# Designing an antibody Fv against the fibronectin type-III domain of POMGNT2

The target is the fibronectin type-III domain of human protein O-linked-mannose beta-1,4-N-acetylglucosaminyltransferase 2 (POMGNT2).

Target sequence: ARCQASVHGASEARLTVSWQIPWNLKYLKVREVKYEVWLQEQGENTYVPYILALQNHTFTENIKPFTTYLVWVRCIFNKILLGPFADVLVCNT

Starting Fv, numbered sequentially along each chain: VH: QITLKESGPTLVKPTQTLTLTCTVSGFSLGFADVHWIRQPPGKALEWLGVIQSRDKKYYNAAFMSRLTITKDNSKNQVVLTMNNMDPVDTATYYCARSRIEYKELDYWGQGTLVTVSS VL: DIQMTQSPSSLSASVGDRVTITCKASQDISYDLAWYQQKPGKAPKLLIYDADLRYTGVPDRFSGSGYGTDFTFTISSLQPEDIATYFCQQTKSNSPTFGQGTKLEIK

In silico complex, binder last:
């Protein structure tokens, strides 16, 4: 996984996160894959969960500039089966 | 240990408003959709509506004029309000969850019987 | 709304029998169909989704098939604990409707 950030205006930033699909799960009857992305500001005990109802591998969100975020990504297979979270991604804006 | 539990009155008079609360545990309302389903005694399941993780709502057209679903993520609660109750609305009311934007109901509450009578 | 019609409405069978329940949709729902088991006095439990995928922990004797409008739910070898009412549900539309149910009893 990797992330990119840019500053929009004086007080906003965009965070783009991308990741790779794990091919080792081909043996399941996989009809669709979606992604659950958790976004947590570093040093906070709260996070904002995001669900990508899409088959793409990227997510973009308007967030605070000059802030470190922790990003957690996992797969949802066939509406119900959850894969493990990937290694946490540290993203600076 | 995902759970859902329905609570509220078990007896309602005709014309009154029913308010039921679904209290959830083991998951965040930000990660799931919560549906309401009812079942009149001895009859089929009737889907009533859903409030999605991002607050989008869909209602069964037969009930939408008198049905409201709301939620409070901080209290882990989803609330069903149904106006103008009638004896034909006597049923067991369930809340159940699905993954975001899906409709398959993988966890259900135990249900609460609501009787509407004079 | 998409109407779901189950048959039969009720069914008696012996332990060990193969049991088949059908569900017909009023329009094409692709594979967007789920099957639920409801034991007396209990909430329904999800058994099958997407027409033929078994939910976690569901025994192998339960299976589903179909595509489009005609769907089949099968219990390959009926057990005593399978006494229940079985419901199909279309999951295609934003108003996911249920079939009327099939009550299964043991002879």
């Amino acid at each position: 996984a990797r992330c990119q950030a840019s500053v929009h205006g004086a007080s906003e930033a965009r965070l783009t996160v991308s990741w790779q699909i794990p091919w080792n799960l081909k043996y399941l009857k996989v009809r669709e894959v979606k992604y659950e992305v958790w976004l947590q500001e570093q040093g906070e005990n709260t996070y904002v969960p995001y669900i990508l109802a899409l088959q793409n591998h990227t997510f973009t969100e308007n967030i605070k500039p000059f802030t470190t975020y922790l990003v957690w990504v996992r797969c949802i297979f066939n509406k119900i089966l959850l894969g493990p979270f990937a290694d946490v991604l540290v993203c600076n804006t | 240990q995902i759970t859902l539990k329905e609570s509220g009155p078990t007896l309602v008079k005709p014309t009154q408003t029913l308010t039921l609360t679904c209290t959830v545990s083991g998951f965040s309302l930000g990660f799931a959709d919560v549906h309401w389903i009812r079942q009149p005694p001895g009859k089929a399941l009737e889907w009533l509506g859903v409030i999605q993780s991002r607050d989008k709502k869909y209602y069964n057209a037969a009930f939408m004029s008198r049905l409201t679903i709301t939620k409070d993520n901080s209290k882990n609660q989803v609330v069903l309000t149904m106006n103008n109750m009638d004896p034909v609305d006597t049923a067991t009311y369930y809340c159940a969850r699905s993954r975001i934007e899906y409709k398959e109901l993988d966890y259900w509450g135990q249900g609460t019987l609501v009787t509407v009578s004079s | 709304d998409i109407q779901m019609t189950q048959s039969p409405s009720s069914l008696s069978a012996s332990v060990g029998d193969r049991v088949t329940i059908t569900c017909k949709a009023s329009q094409d729902i692709s594979y967007d169909l789920a099957w639920y088991q409801q034991k007396p006095g209990k909430a329904p439990k999800l058994l099958i989704y997407d027409a033929d995928l078994r939910y976690t922990g569901v025994p192998d004797r339960f299976s589903g098939s179909g595509y489009g409008t005609d769907f089949t739910f099968t219990i390959s070898s009926l057990q005593p604990e399978d006494i229940a009412t079985y419901f199909c549900q279309q999951t295609k539309s934003n108003s996911p409707t249920f079939g009327q149910g099939t009550k299964l009893e043991i002879k």

All structures and effects on binding described here come from computational prediction, not from measurement.

## CDR-H3 and CDR-L1

Model output for the first candidate, VH R99Q with VH D106Y, shows binding as poor as that of the starting design. These mutations remove a positive and a negative charge from opposite ends of CDR-H3. The Fv cannot be placed reliably on the target with or without them, so there are no contacts to interpret, and the starting sequence remains the working design.

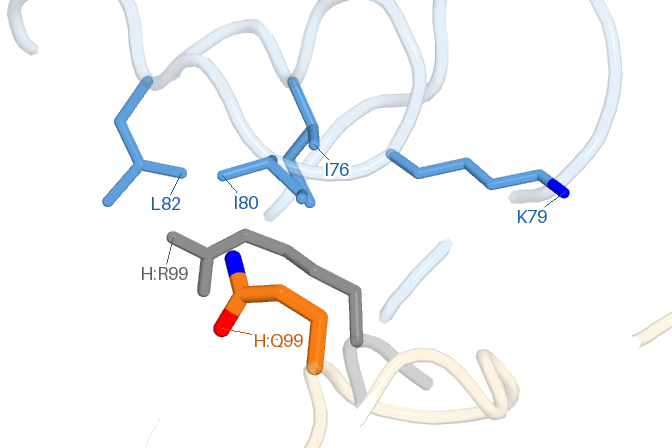
VH R99Q with target I76, K79, I80 and L82, with the old side chain in gray, the new one in orange and target residues in blue, as in every close-up. The close-ups each come from a single predicted structure, whose polar contacts are dashed; the discussion ignores those that don't recur across predictions.

Introduced into the middle of CDR-H3, VH Y102Q gives a predicted affinity that is just as poor. Exchanging the aromatic ring for a flexible amide leaves the binding mode unresolved, and the mutation is set aside.

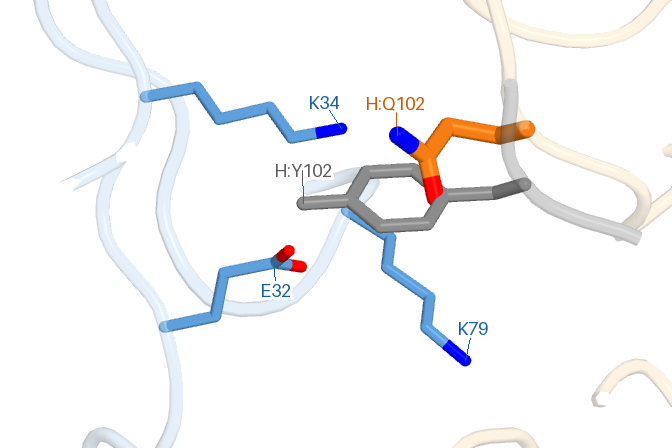
VH Y102Q with target E32, K34 and K79.

For the binder carrying VL Y31R in CDR-L1, predicted association with the target is favored over the working design. A defined binding mode now emerges, in which the new arginine lies against target R31. Two nearby positive charges would ordinarily repel, so this contact does not readily explain the gain. Arginine side chains can stack, however, and neighboring acidic residues such as VL D50 may offset the charge. VL Y31R enters the working design.

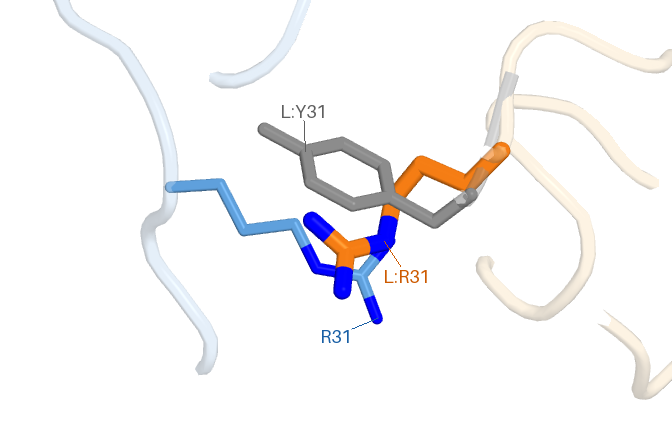
VL Y31R with target R31.

Where VH Y102Q is made in this new background, the binder's computed affinity is preserved. The tyrosine hydrogen-bonds to target E32 and rests against target K79, whereas glutamine keeps only the K79 contact. Elsewhere, VL D50 loses its salt bridge to target R31, and VL D52 gains a backbone hydrogen bond with target K29. The lost interactions appear to be either dispensable or compensated. The working design keeps its tyrosine.

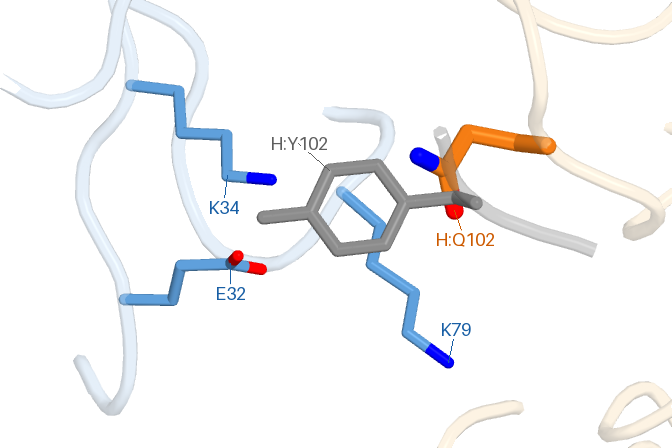
VH Y102Q in the VL R31 background, with target E32, K34 and K79.

## CDR-H1 and the base of CDR-H3

Modelling of VH G30I together with VH D106Q indicates improved binding to the target. Neither original residue makes a persistent contact. Afterwards, the isoleucine in CDR-H1 only grazes target Y47 and P49, while the glutamine at the base of CDR-H3 packs against target I80. A neutral amide is plausibly easier than a carboxylate to place beside this hydrophobic side chain, and replacing glycine may also stiffen CDR-H1. The two contributions cannot be separated, and both mutations are carried forward.

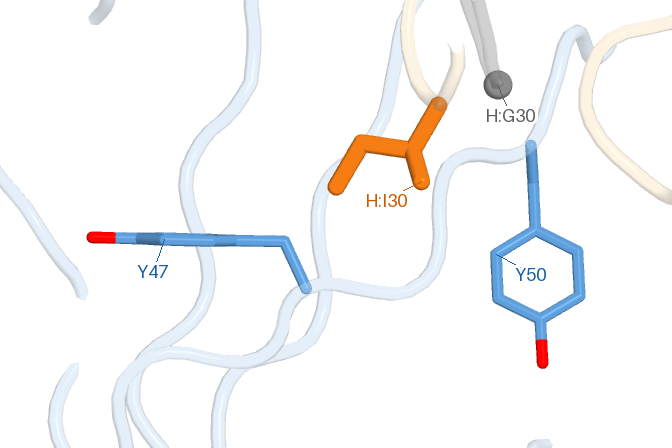
VH G30I with target Y47 and Y50.

Introduced into CDR-H1, VH A32F gives a predicted affinity that is probably compromised. Neither alanine nor phenylalanine engages the target consistently, but the surrounding contacts shift. VH F31 leaves target Y47, and VH I100 leaves target P49 and I51, while VH I30, R54 and R99 gain packing against target P49, I51 and I76, respectively. The bulky ring may displace neighboring loops without adding a contact of its own. Alanine is retained.

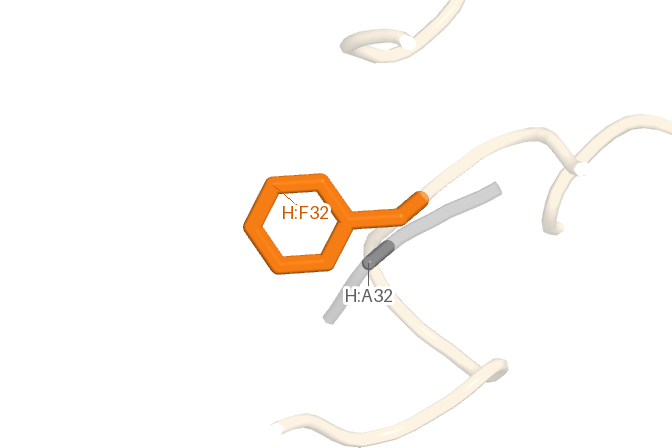
VH A32F, with no target residue near enough to be drawn.

## The surfaces around target R31 and I80

For the binder carrying the reversion VL R31Y, modelled association is probably disfavored relative to the working design. Tyrosine still lies against target R31 and removes the pairing of like charges, but that target arginine loses its salt bridge to VL D50 and its packing with VL L53. VL D52 and L53 engage target K29, and VH R54 gains a hydrogen bond to the backbone of target P49.

Arginine at VL 31 may therefore help to hold CDR-L2 around target R31. The lost salt bridge is unlikely to be the whole explanation, since it also disappears with VH Y102Q at no evident cost. The arginine stays.

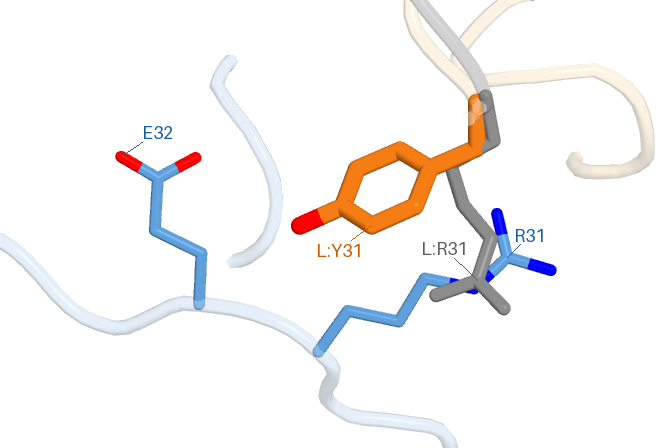
VL R31Y with target R31 and E32.

Where VH Q106I is made, the expected affinity probably slips. Isoleucine contacts target I80 as glutamine does, so greater hydrophobicity brings no apparent benefit. VL Y49 gains packing against target K79, but VH R99 comes close to the similarly charged target R74. That repulsion may contribute, although the contact at VH 106 itself does not explain the result. Glutamine is kept.

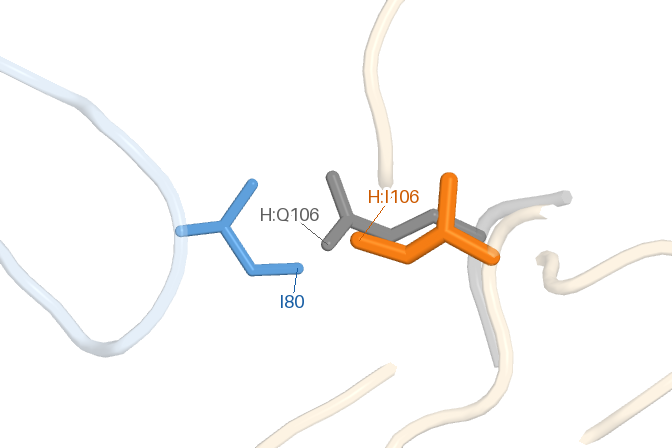
VH Q106I with target I80.

Model output for VH Y102W shows impaired binding to the target. Tryptophan keeps the tyrosine's packing against target I76 and K79 and extends it to N78 and I80, but gives up the hydrogen bond to target E32. Meanwhile, VH R99 loses its hydrogen bond to the backbone of target I80, forms a salt bridge with target E36 and approaches target R74.

Because glutamine forgoes the E32 bond without a net penalty in an earlier background, the likelier cause is the bulk of the indole, which may disturb how CDR-H3 sits. Broader contact does not amount to a better fit here, and tyrosine remains.

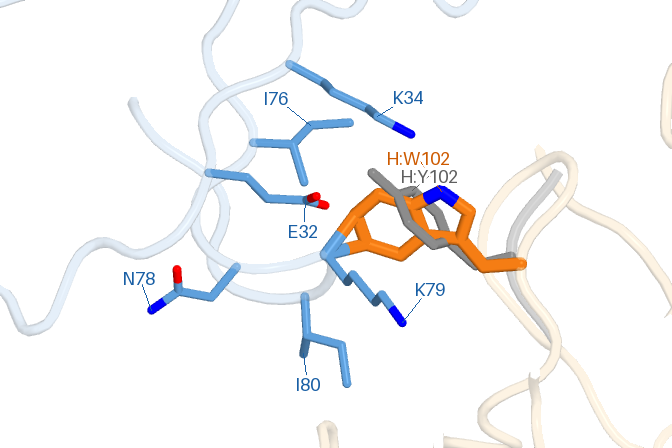
VH Y102W with target E32, K34, I76, N78, K79 and I80.

Introduced into CDR-L1, VL R31W gives a predicted affinity that is severely compromised. Whereas the arginine rests against target R31, the tryptophan variant has no dependable placement on the target at all. Individual lost contacts cannot be identified, but the result agrees with the tyrosine variants in suggesting that aromatic rings suit this position less well than arginine. The mutation is discarded.

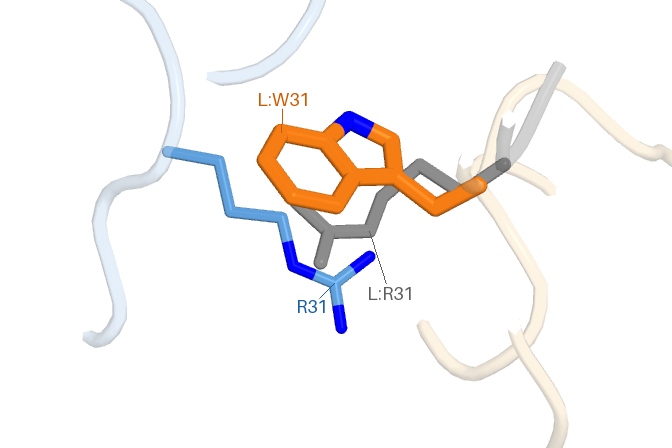
VL R31W with target R31.

## CDR-H1, the VL framework and CDR-L1

For the binder carrying VH I30Y and VL Y49M, computed association is disfavored relative to the working design. The new CDR-H1 tyrosine packs against target T46 and Y47, where isoleucine only brushes Y47 and P49. In the VL framework, methionine keeps the contact with target I80 and adds one with K79.

Other changes are mixed. VH R99 gains a hydrogen bond to the backbone of target K79 but leaves target L82, and VH Y102 leaves target I76. VL D50 loses a backbone hydrogen bond with target R31 and approaches the similarly charged target E32. These disruptions may outweigh the added contacts, although neither mutation can be blamed alone. Neither is adopted.

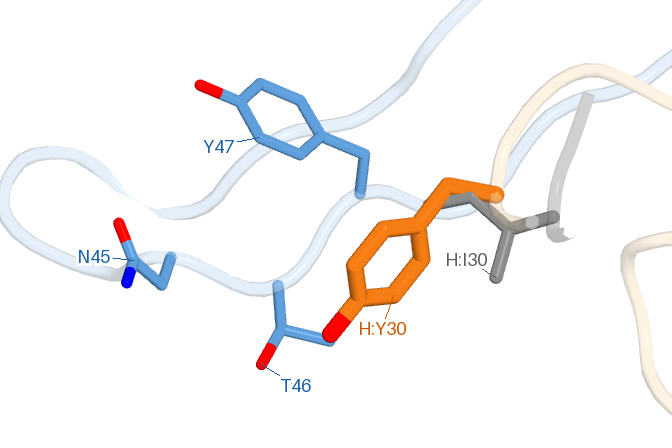
VH I30Y with target N45, T46 and Y47.

Where VL R31E and VL D32W are made together, predicted affinity falls steeply. Glutamate might seem a natural partner for target R31, yet the complex no longer settles into a credible arrangement. The second mutation removes the aspartate that forms a salt bridge with target K79 and puts a large ring in its place. Either change could be responsible, so this candidate does not test charge reversal in isolation. The working design keeps VL R31 and D32.

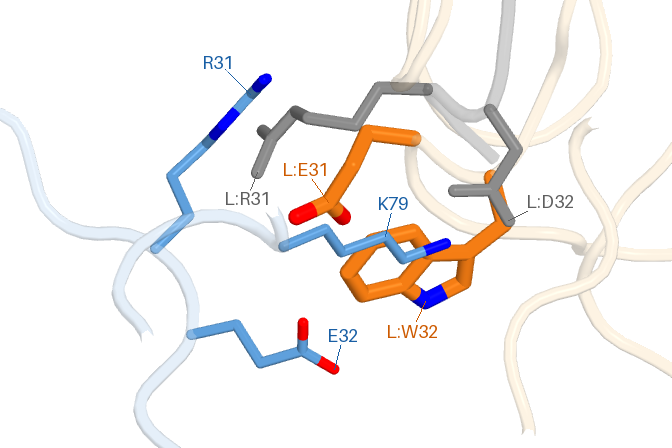
VL R31E and VL D32W with target R31, E32 and K79.

## CDR-H3 against target K79 and I51

Modelling of VH R99N indicates improved binding to the target. Asparagine preserves the arginine's hydrogen bond to the backbone of target I80 and its packing against target L82, and also bonds to the backbone of target K79. VH E104 gains packing against target K79 and I80, and VH I30 reaches target W38, although VH F31 loses target Y47.

The short, neutral amide plausibly lets CDR-H3 settle closer to the target backbone. It also removes a positive charge that approaches target R74 in some earlier candidates. VH R99N joins the working design.

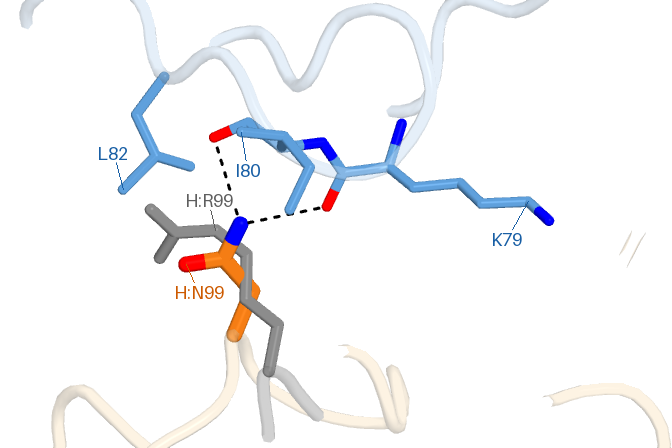
VH R99N with target K79, I80 and L82.

Introduced into the same loop, VH E101V gives a predicted affinity that is essentially conserved. Glutamate packs against target I51, which the shorter valine scarcely reaches. VH F31 gains contacts with target Y47, W72 and R74, while VH I30 leaves target W38 and VH R54 leaves target V48. VH N99 also loses its bond to the backbone of target K79, which cautions against crediting that bond alone for the benefit of asparagine. Gains and losses seem to balance, and glutamate is retained.

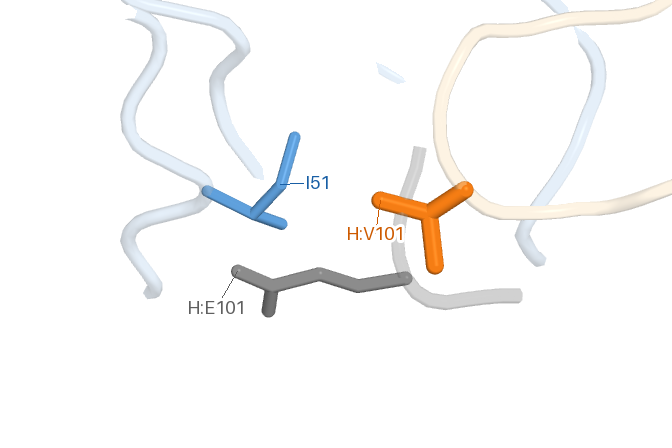
VH E101V with target I51.

## The interface as a whole

The best design overall carries VH G30I, VH R99N, VH D106Q and VL Y31R. Its predicted binding is far better than that of the starting Fv, although its interface is modelled with only moderate confidence.

Final design: VH: QITLKESGPTLVKPTQTLTLTCTVSGFSLIFADVHWIRQPPGKALEWLGVIQSRDKKYYNAAFMSRLTITKDNSKNQVVLTMNNMDPVDTATYYCARSNIEYKELQYWGQGTLVTVSS VL: DIQMTQSPSSLSASVGDRVTITCKASQDISRDLAWYQQKPGKAPKLLIYDADLRYTGVPDRFSGSGYGTDFTFTISSLQPEDIATYFCQQTKSNSPTFGQGTKLEIK

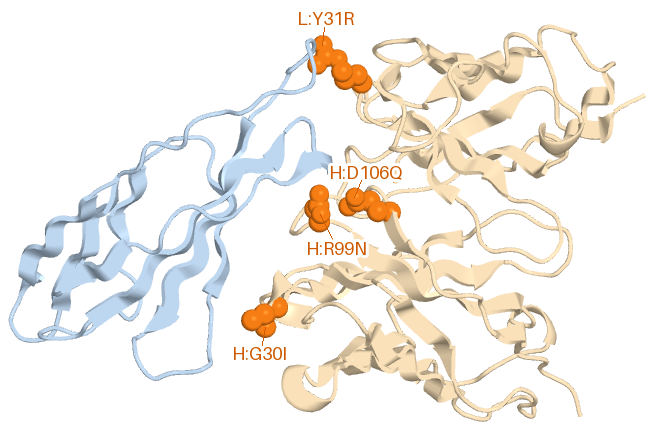
The whole final complex, with the target in pale blue, the binder in pale orange and the side chains that differ from the start as orange spheres.

The predictions favor a binder that surrounds target K79 and I80. Acidic side chains at VH 104, VL 32 and VL 50 form salt bridges with the lysine, while VH Q106, VL Y49 and VL Y55 pack against the isoleucine. At VH 99, a short amide that bonds to the target backbone is preferred to arginine, and at VH 106 glutamine is probably preferable to isoleucine. VH 102 accepts tyrosine or, in the background tested, glutamine.

Around target R31, the favored arrangement combines the carboxylates of VL D50 and D52, packing from VL L53 and, despite the like charge, arginine at VL 31. The largely hydrophobic patch formed by target W38 and Y47 to I51 is covered by nonpolar VH I30, F31 and I100, together with VH R54, which also bonds to the backbone of target P49. Beside them, VH 101 tolerates either glutamate or valine.

What the predictions chiefly disfavor is added aromatic bulk: tryptophan at VL 31 or VH 102, and probably tyrosine at VL 31 or phenylalanine at VH 32. They also argue against VH I30Y combined with VL Y49M, and strongly against VL R31E combined with VL D32W. On this surface, they favor side chains that fit alongside the existing backbone hydrogen bonds and salt bridges over those that simply touch more of the target.